# Mutating a nanobody against a CULT domain-containing protein

The target is a CULT domain-containing protein from Desulfatirhabdium butyrativorans.

Target sequence: MSMVSAADATALRLKGKPERFSDALLDPGIGVRRKRETASRKEPIRCVACREPVTEERYRIVVQDSHVHVFTNPYGIVFEIGCFELAPGCRLVGLHSDEFTWFAGFSWQIAVCCGCEGHLGWRFTSDIRVFWALVLDRLT

Starting nanobody binder, numbered sequentially along the chain: QVQLVESGGGLVQAEGSLRLSCLVSGDLFRYYFVGWYRQAPGKQREFVARITDSGSTTYADSVRGRFTISKDNSKKTLYLQMGSLQPEDTAVYYCRLLGYYAYWGQGTQVTVSS

All structures and binding effects here are computational predictions, and none is an experimental measurement.

## 1. F33L

The complex with the F33L binder is likely looser than with the starting design, which remains the running best. In CDR1, F33 rests against R123 and V130 on the target's strands. The leucine variant has no reliable pose, so its contacts are unknown. A broad aromatic ring may cover this surface better than a smaller, branched side chain.

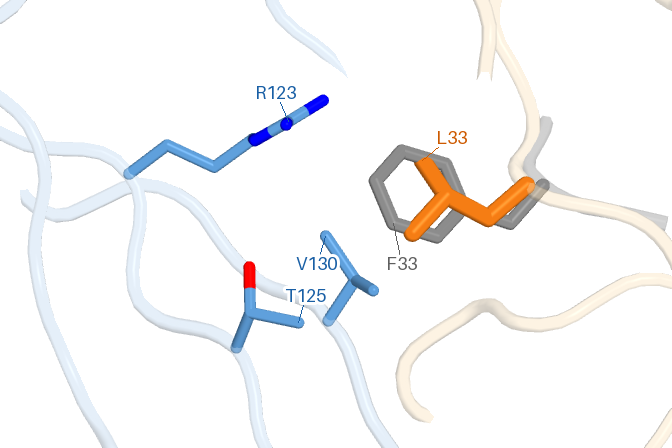
F33L near target R123, T125 and V130, with the old side chain gray, the new one orange and target residues blue. Throughout, dashed lines are the polar contacts of just the one model drawn; the description keeps to bonds found in a majority of the models.

## 2. Y101H

Introducing Y101H decreases the binder's predicted affinity, and the mutation is dropped. Y101, in CDR3, lies against the target's I61, whereas the histidine variant cannot be placed with confidence. Histidine keeps a ring but is smaller and more polar, which probably makes it a poorer partner for isoleucine.

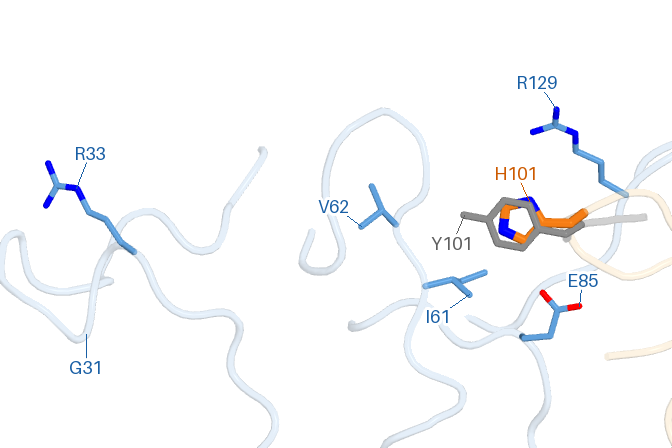
Y101H with target residues including I61, E85 and R129.

## 3. Y32D

The binder with Y32D should bind much less avidly than the running best. The CDR1 tyrosine touches target L86, and with aspartate the binding mode becomes uncertain. The likely cost is that a carboxylate offers little to a hydrophobic neighbor and is hard to shield from water. Y32 stays.

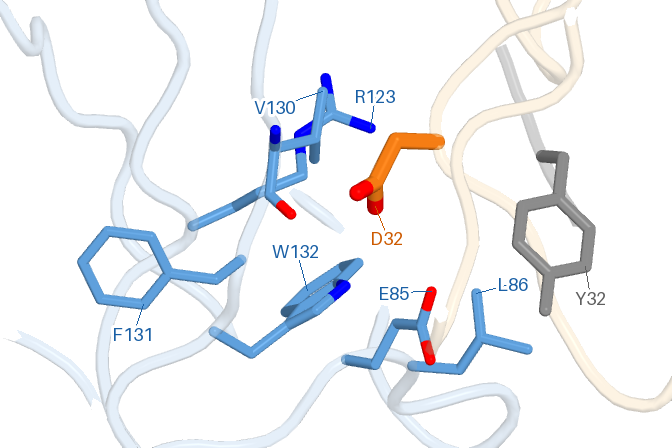
Y32D, with the variant laid onto the earlier design's pose, near target E85, L86, V130 and W132.

## 4. L98K

Predicted binding deteriorates after L98K, so the running best stands. L98 in CDR3 makes a nonpolar contact with I128 in a target loop. No dependable complex emerges with lysine, whose flexible chain and charged tip plausibly suit that contact less than a compact hydrocarbon does.

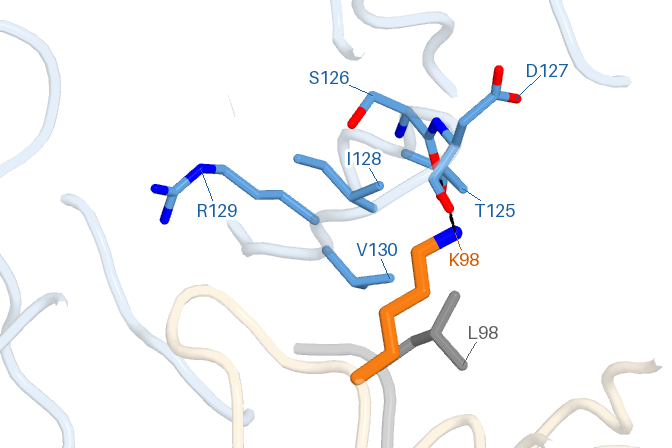
L98K beside the target segment from T125 to V130.

## 5. Y103S

The complex bearing Y103S is likely far looser than with the running best. Y103, in CDR3, both hydrogen-bonds to target E85 and leans against it. The serine variant's position on the target is unresolved. Serine retains a hydroxyl, but probably lacks the reach and surface that the ring supplies, and it is not kept.

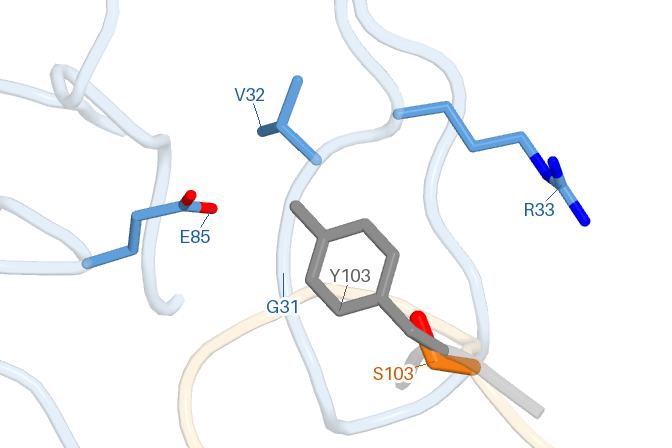
Y103S with target G31, V32, R33 and E85.

## 6. R96I

Introducing R96I sharply decreases predicted affinity, and the mutation is discarded. R96 in CDR3 donates a hydrogen bond to the backbone of target I128. An isoleucine side chain cannot do this, and the variant yields no trustworthy pose. The inference is that this site needs a long polar donor, even though the target residue is itself hydrophobic.

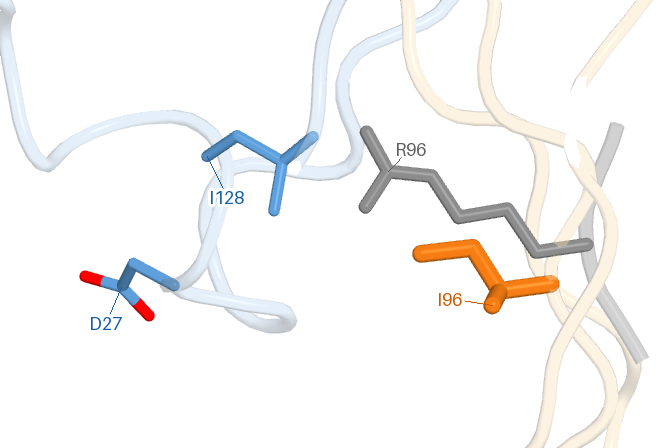
R96I with target D27 and I128.

## 7. G99S

The binder with G99S should bind more avidly than the running best, and takes its place. G99 in CDR3 forms a backbone-to-backbone hydrogen bond with target V130. Serine preserves that bond and adds both a hydrogen bond and close contact with target E85, although the binder's Y103 stops packing against E85. A small hydroxyl seems well suited to reaching the carboxylate without disturbing the backbone pairing.

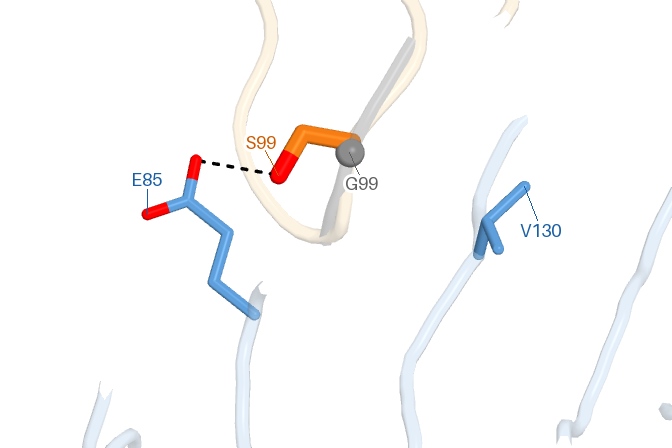
G99S with target E85 and V130.

## 8. Y31K

Binding is predicted to deteriorate greatly after Y31K, leaving the G99S design as the running best. Y31 in CDR1 sits against P88 in a target loop, and the lysine variant has no well-defined placement. Aromatic rings stack favorably on proline, and a flexible, charged side chain is probably a poor substitute.

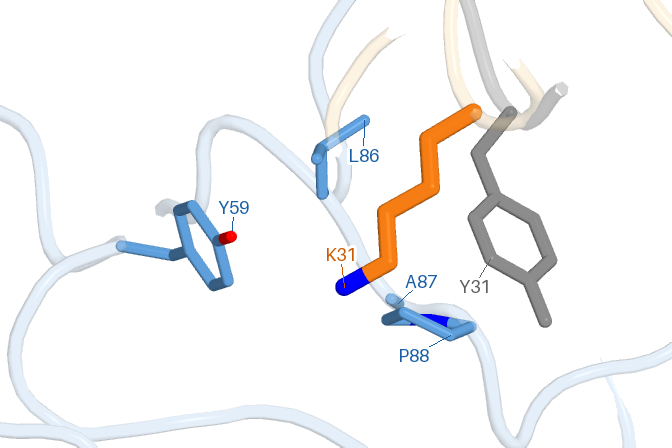
Y31K, with the variant laid onto the earlier design's pose, near target Y59, L86, A87 and P88.

## 9. L98I

The complex bearing L98I is likely tighter than with the running best, which now becomes L98I/G99S. Leucine packs against target I128, while isoleucine only grazes I128 and V130. Elsewhere, the binder's Y103 regains its packing against target E85.

The local contacts do not explain the gain. One possibility is that β-branched isoleucine favors an extended CDR3 backbone while, unlike lysine, keeping the position nonpolar.

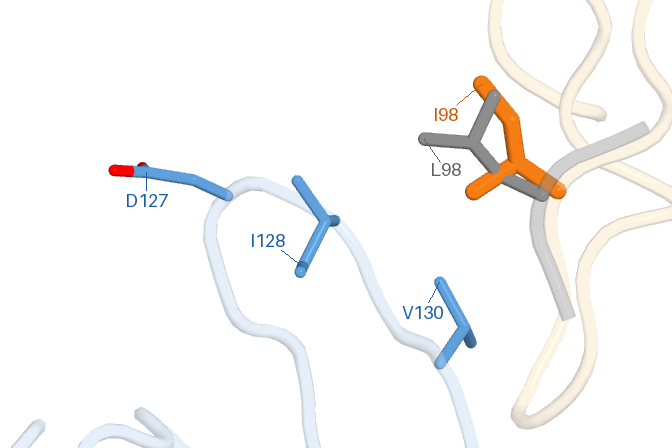
L98I with target D127, I128 and V130.

## 10. S99G

Introducing S99G decreases predicted affinity, so serine is retained. Glycine keeps the backbone bond to target V130 but gives up the hydrogen bond and packing with E85. The binder's Y32 now touches E85, evidently without making up the difference. This reversal supports the value of the serine side chain with isoleucine at binder position 98, as it was seen with leucine.

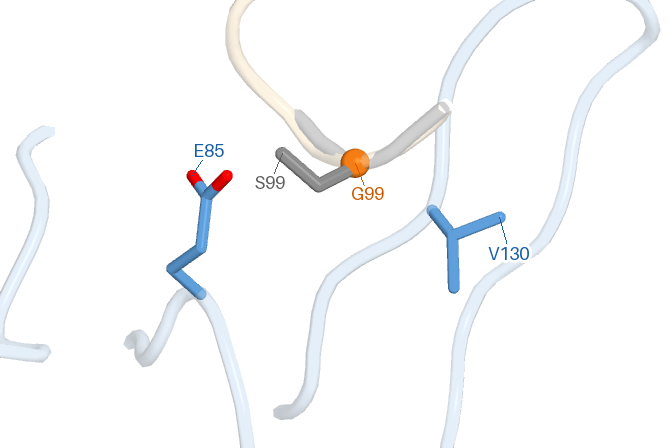
S99G with target E85 and V130.

## 11. Y101V

The binder with Y101V should bind less avidly than the running best, which is unchanged. Tyrosine reaches target I61, but valine makes no persistent contact with the target. The backbone bond between binder S99 and target V130 also disappears. Taken with Y101H, this suggests that position 101 needs a large, mostly nonpolar side chain, which may also steady the neighboring CDR3 backbone.

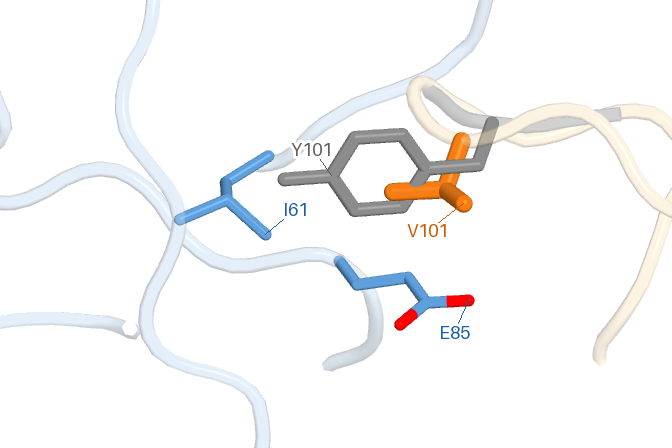
Y101V with target I61 and E85.

## 12. S99D

Predicted binding deteriorates severely after S99D, and the mutation is set aside. Serine hydrogen-bonds to target E85, nestles against it and pairs its backbone with V130. The aspartate variant has no credible pose. Replacing a donor with a negative charge beside E85 would be expected to cause repulsion, consistent with neutral glycine being tolerated and serine preferred.

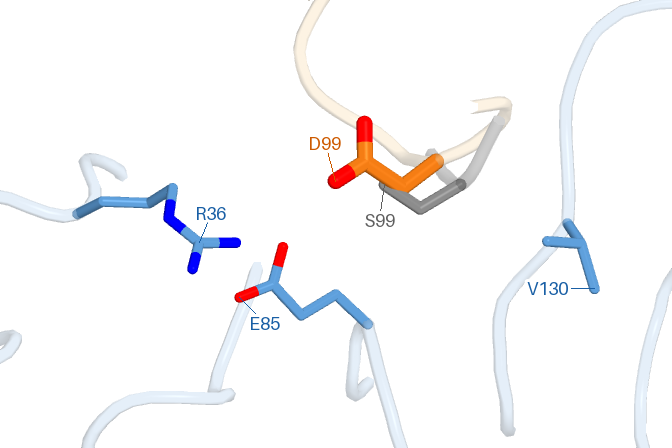
S99D with target R36, E85 and V130.

## 13. D53N

The complex bearing D53N is likely much looser than with the running best, so D53 stays. This CDR2 aspartate forms a salt bridge with target R123, whereas asparagine only brushes the arginine. Because the two side chains are nearly the same size and shape, the loss points to the negative charge as the feature that matters.

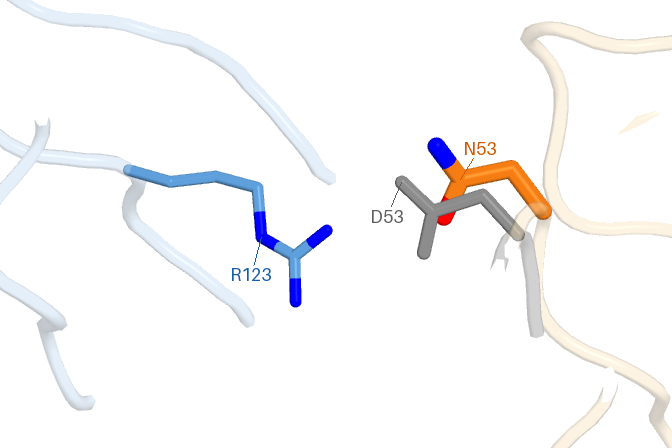
D53N with target R123.

## 14. Y32L

Introducing Y32L increases predicted affinity, making Y32L/L98I/G99S the running best. Tyrosine contacts target L86, and leucine extends this to V130 and W132. Other contacts appear too: binder R50 forms a salt bridge with target D127, and binder R96 and I98 both pack against target I128.

Leucine seems to fit this hydrophobic patch more snugly, perhaps letting the rest of the binder settle closer. Alongside Y32D, this suggests that the site rewards nonpolar character and does not require a ring.

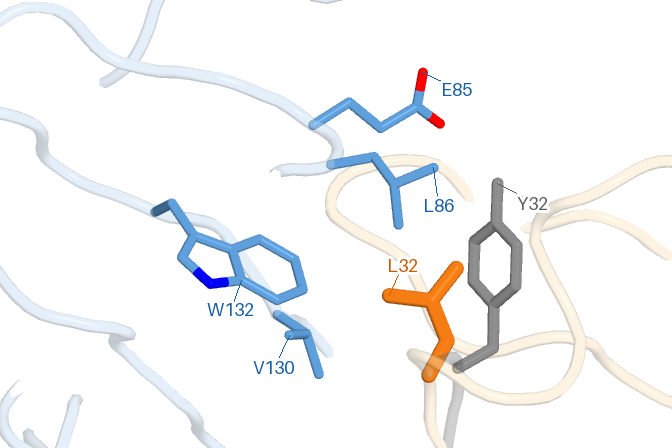
Y32L, with the old binder laid onto the new pose, near target E85, L86, V130 and W132.

## 15. L28M

The binder with L28M should bind more avidly than the running best, and the mutation is carried forward. In CDR1, leucine contacts target Y59 and L86. Methionine keeps L86 and exchanges Y59 for E85. Its longer, unbranched chain may follow this target loop more closely, though the exchange of contacts alone does not account for the improvement.

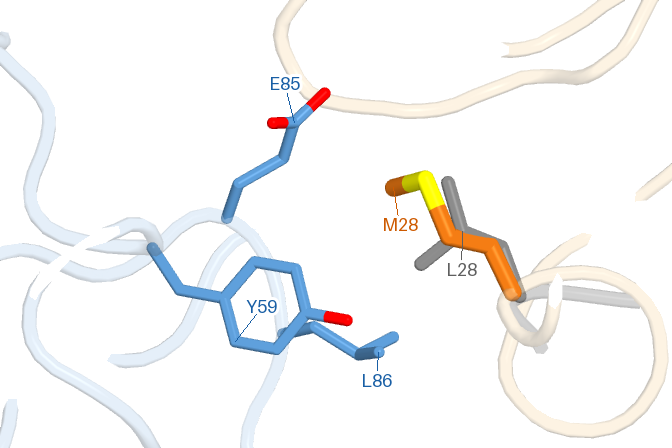
L28M with target Y59, E85 and L86.

## 16. Y100D

Binding is predicted to deteriorate markedly after Y100D, so the tyrosine is kept. Y100 in CDR3 packs against target I61, V63, R129 and F131, hydrogen-bonds with R129 and pairs its backbone with V130. With aspartate, the complex cannot be modelled reliably. Any attraction to R129 is probably outweighed by removing a large ring from largely hydrophobic surroundings and putting a charge there.

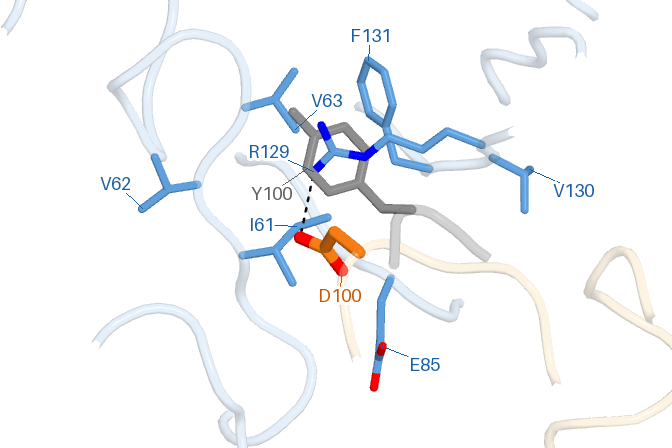
Y100D with target residues including I61, V63, R129, V130 and F131.

## 17. D53Q

The complex bearing D53Q is likely far looser than with the running best, and the mutation is not adopted. Glutamine cannot reproduce the aspartate's salt bridge to target R123, and the variant's pose is uncertain. Both the shorter and the longer neutral amide fare poorly here, reinforcing the inference that this position needs a negative charge.

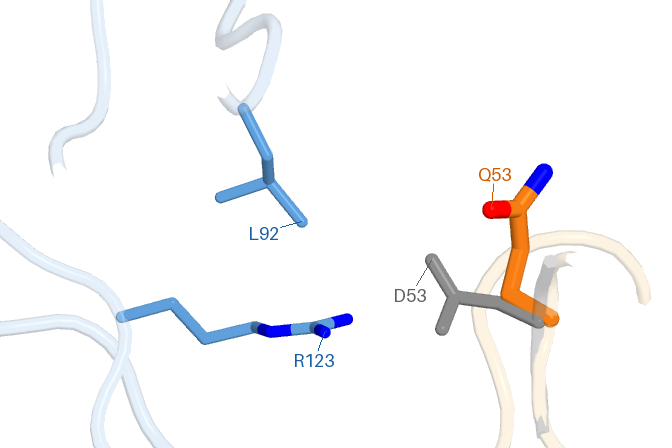
D53Q, with the variant laid onto the earlier design's pose, near target L92 and R123.

## The final design

The best design overall carries L28M/Y32L/L98I/G99S. Its interface is modelled with confidence, and it is predicted to bind far more tightly than the starting nanobody.

Final sequence: QVQLVESGGGLVQAEGSLRLSCLVSGDMFRYLFVGWYRQAPGKQREFVARITDSGSTTYADSVRGRFTISKDNSKKTLYLQMGSLQPEDTAVYYCRLISYYAYWGQGTQVTVSS

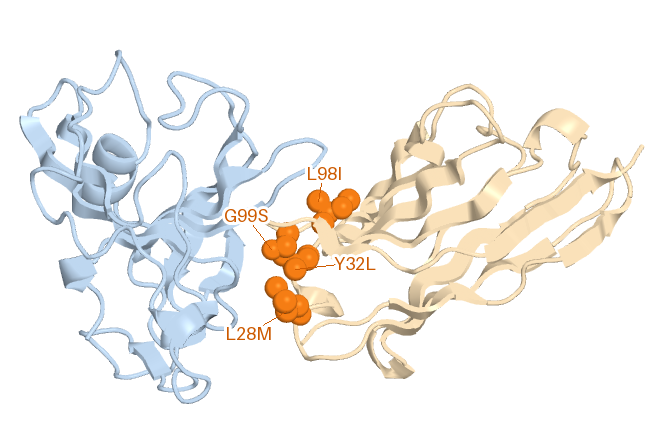
The final complex, with the target pale blue, the binder pale orange and side chains that differ from the start as orange spheres.

## What this target wants from a binder

The predictions favor a CDR3 that pairs with the backbone of target V130 through binder positions 99 and 100. Large aromatic side chains suit the adjoining surface, with binder Y100 against target I61, V63, R129 and F131, and binder Y101 against I61. At binder position 98, near target I128, isoleucine is preferred to leucine, and leucine to lysine.

In CDR1, the predictions favor nonpolar coverage of fitting shape: methionine at 28 against target E85 and L86, tyrosine at 31 against L86 and P88, leucine at 32 against L86, V130 and W132, and phenylalanine at 33 against T125 and V130.

The favored polar contacts are specific. Target E85 takes hydrogen bonds from a small hydroxyl at binder 99 and a tyrosine at 103. Target R123 calls for an acid at binder 53, and the I128 backbone for a long donor such as arginine at 96. Binder R50 also pairs with target D127, though no mutation tests its contribution.

The changes predicted to weaken binding, and so to avoid, are charges at the nonpolar contacts of binder positions 31, 32, 98 and 100, an acid or a bare glycine at 99, a neutral amide at 53, loss of the donor at 96, and smaller side chains at 33, 101 and 103.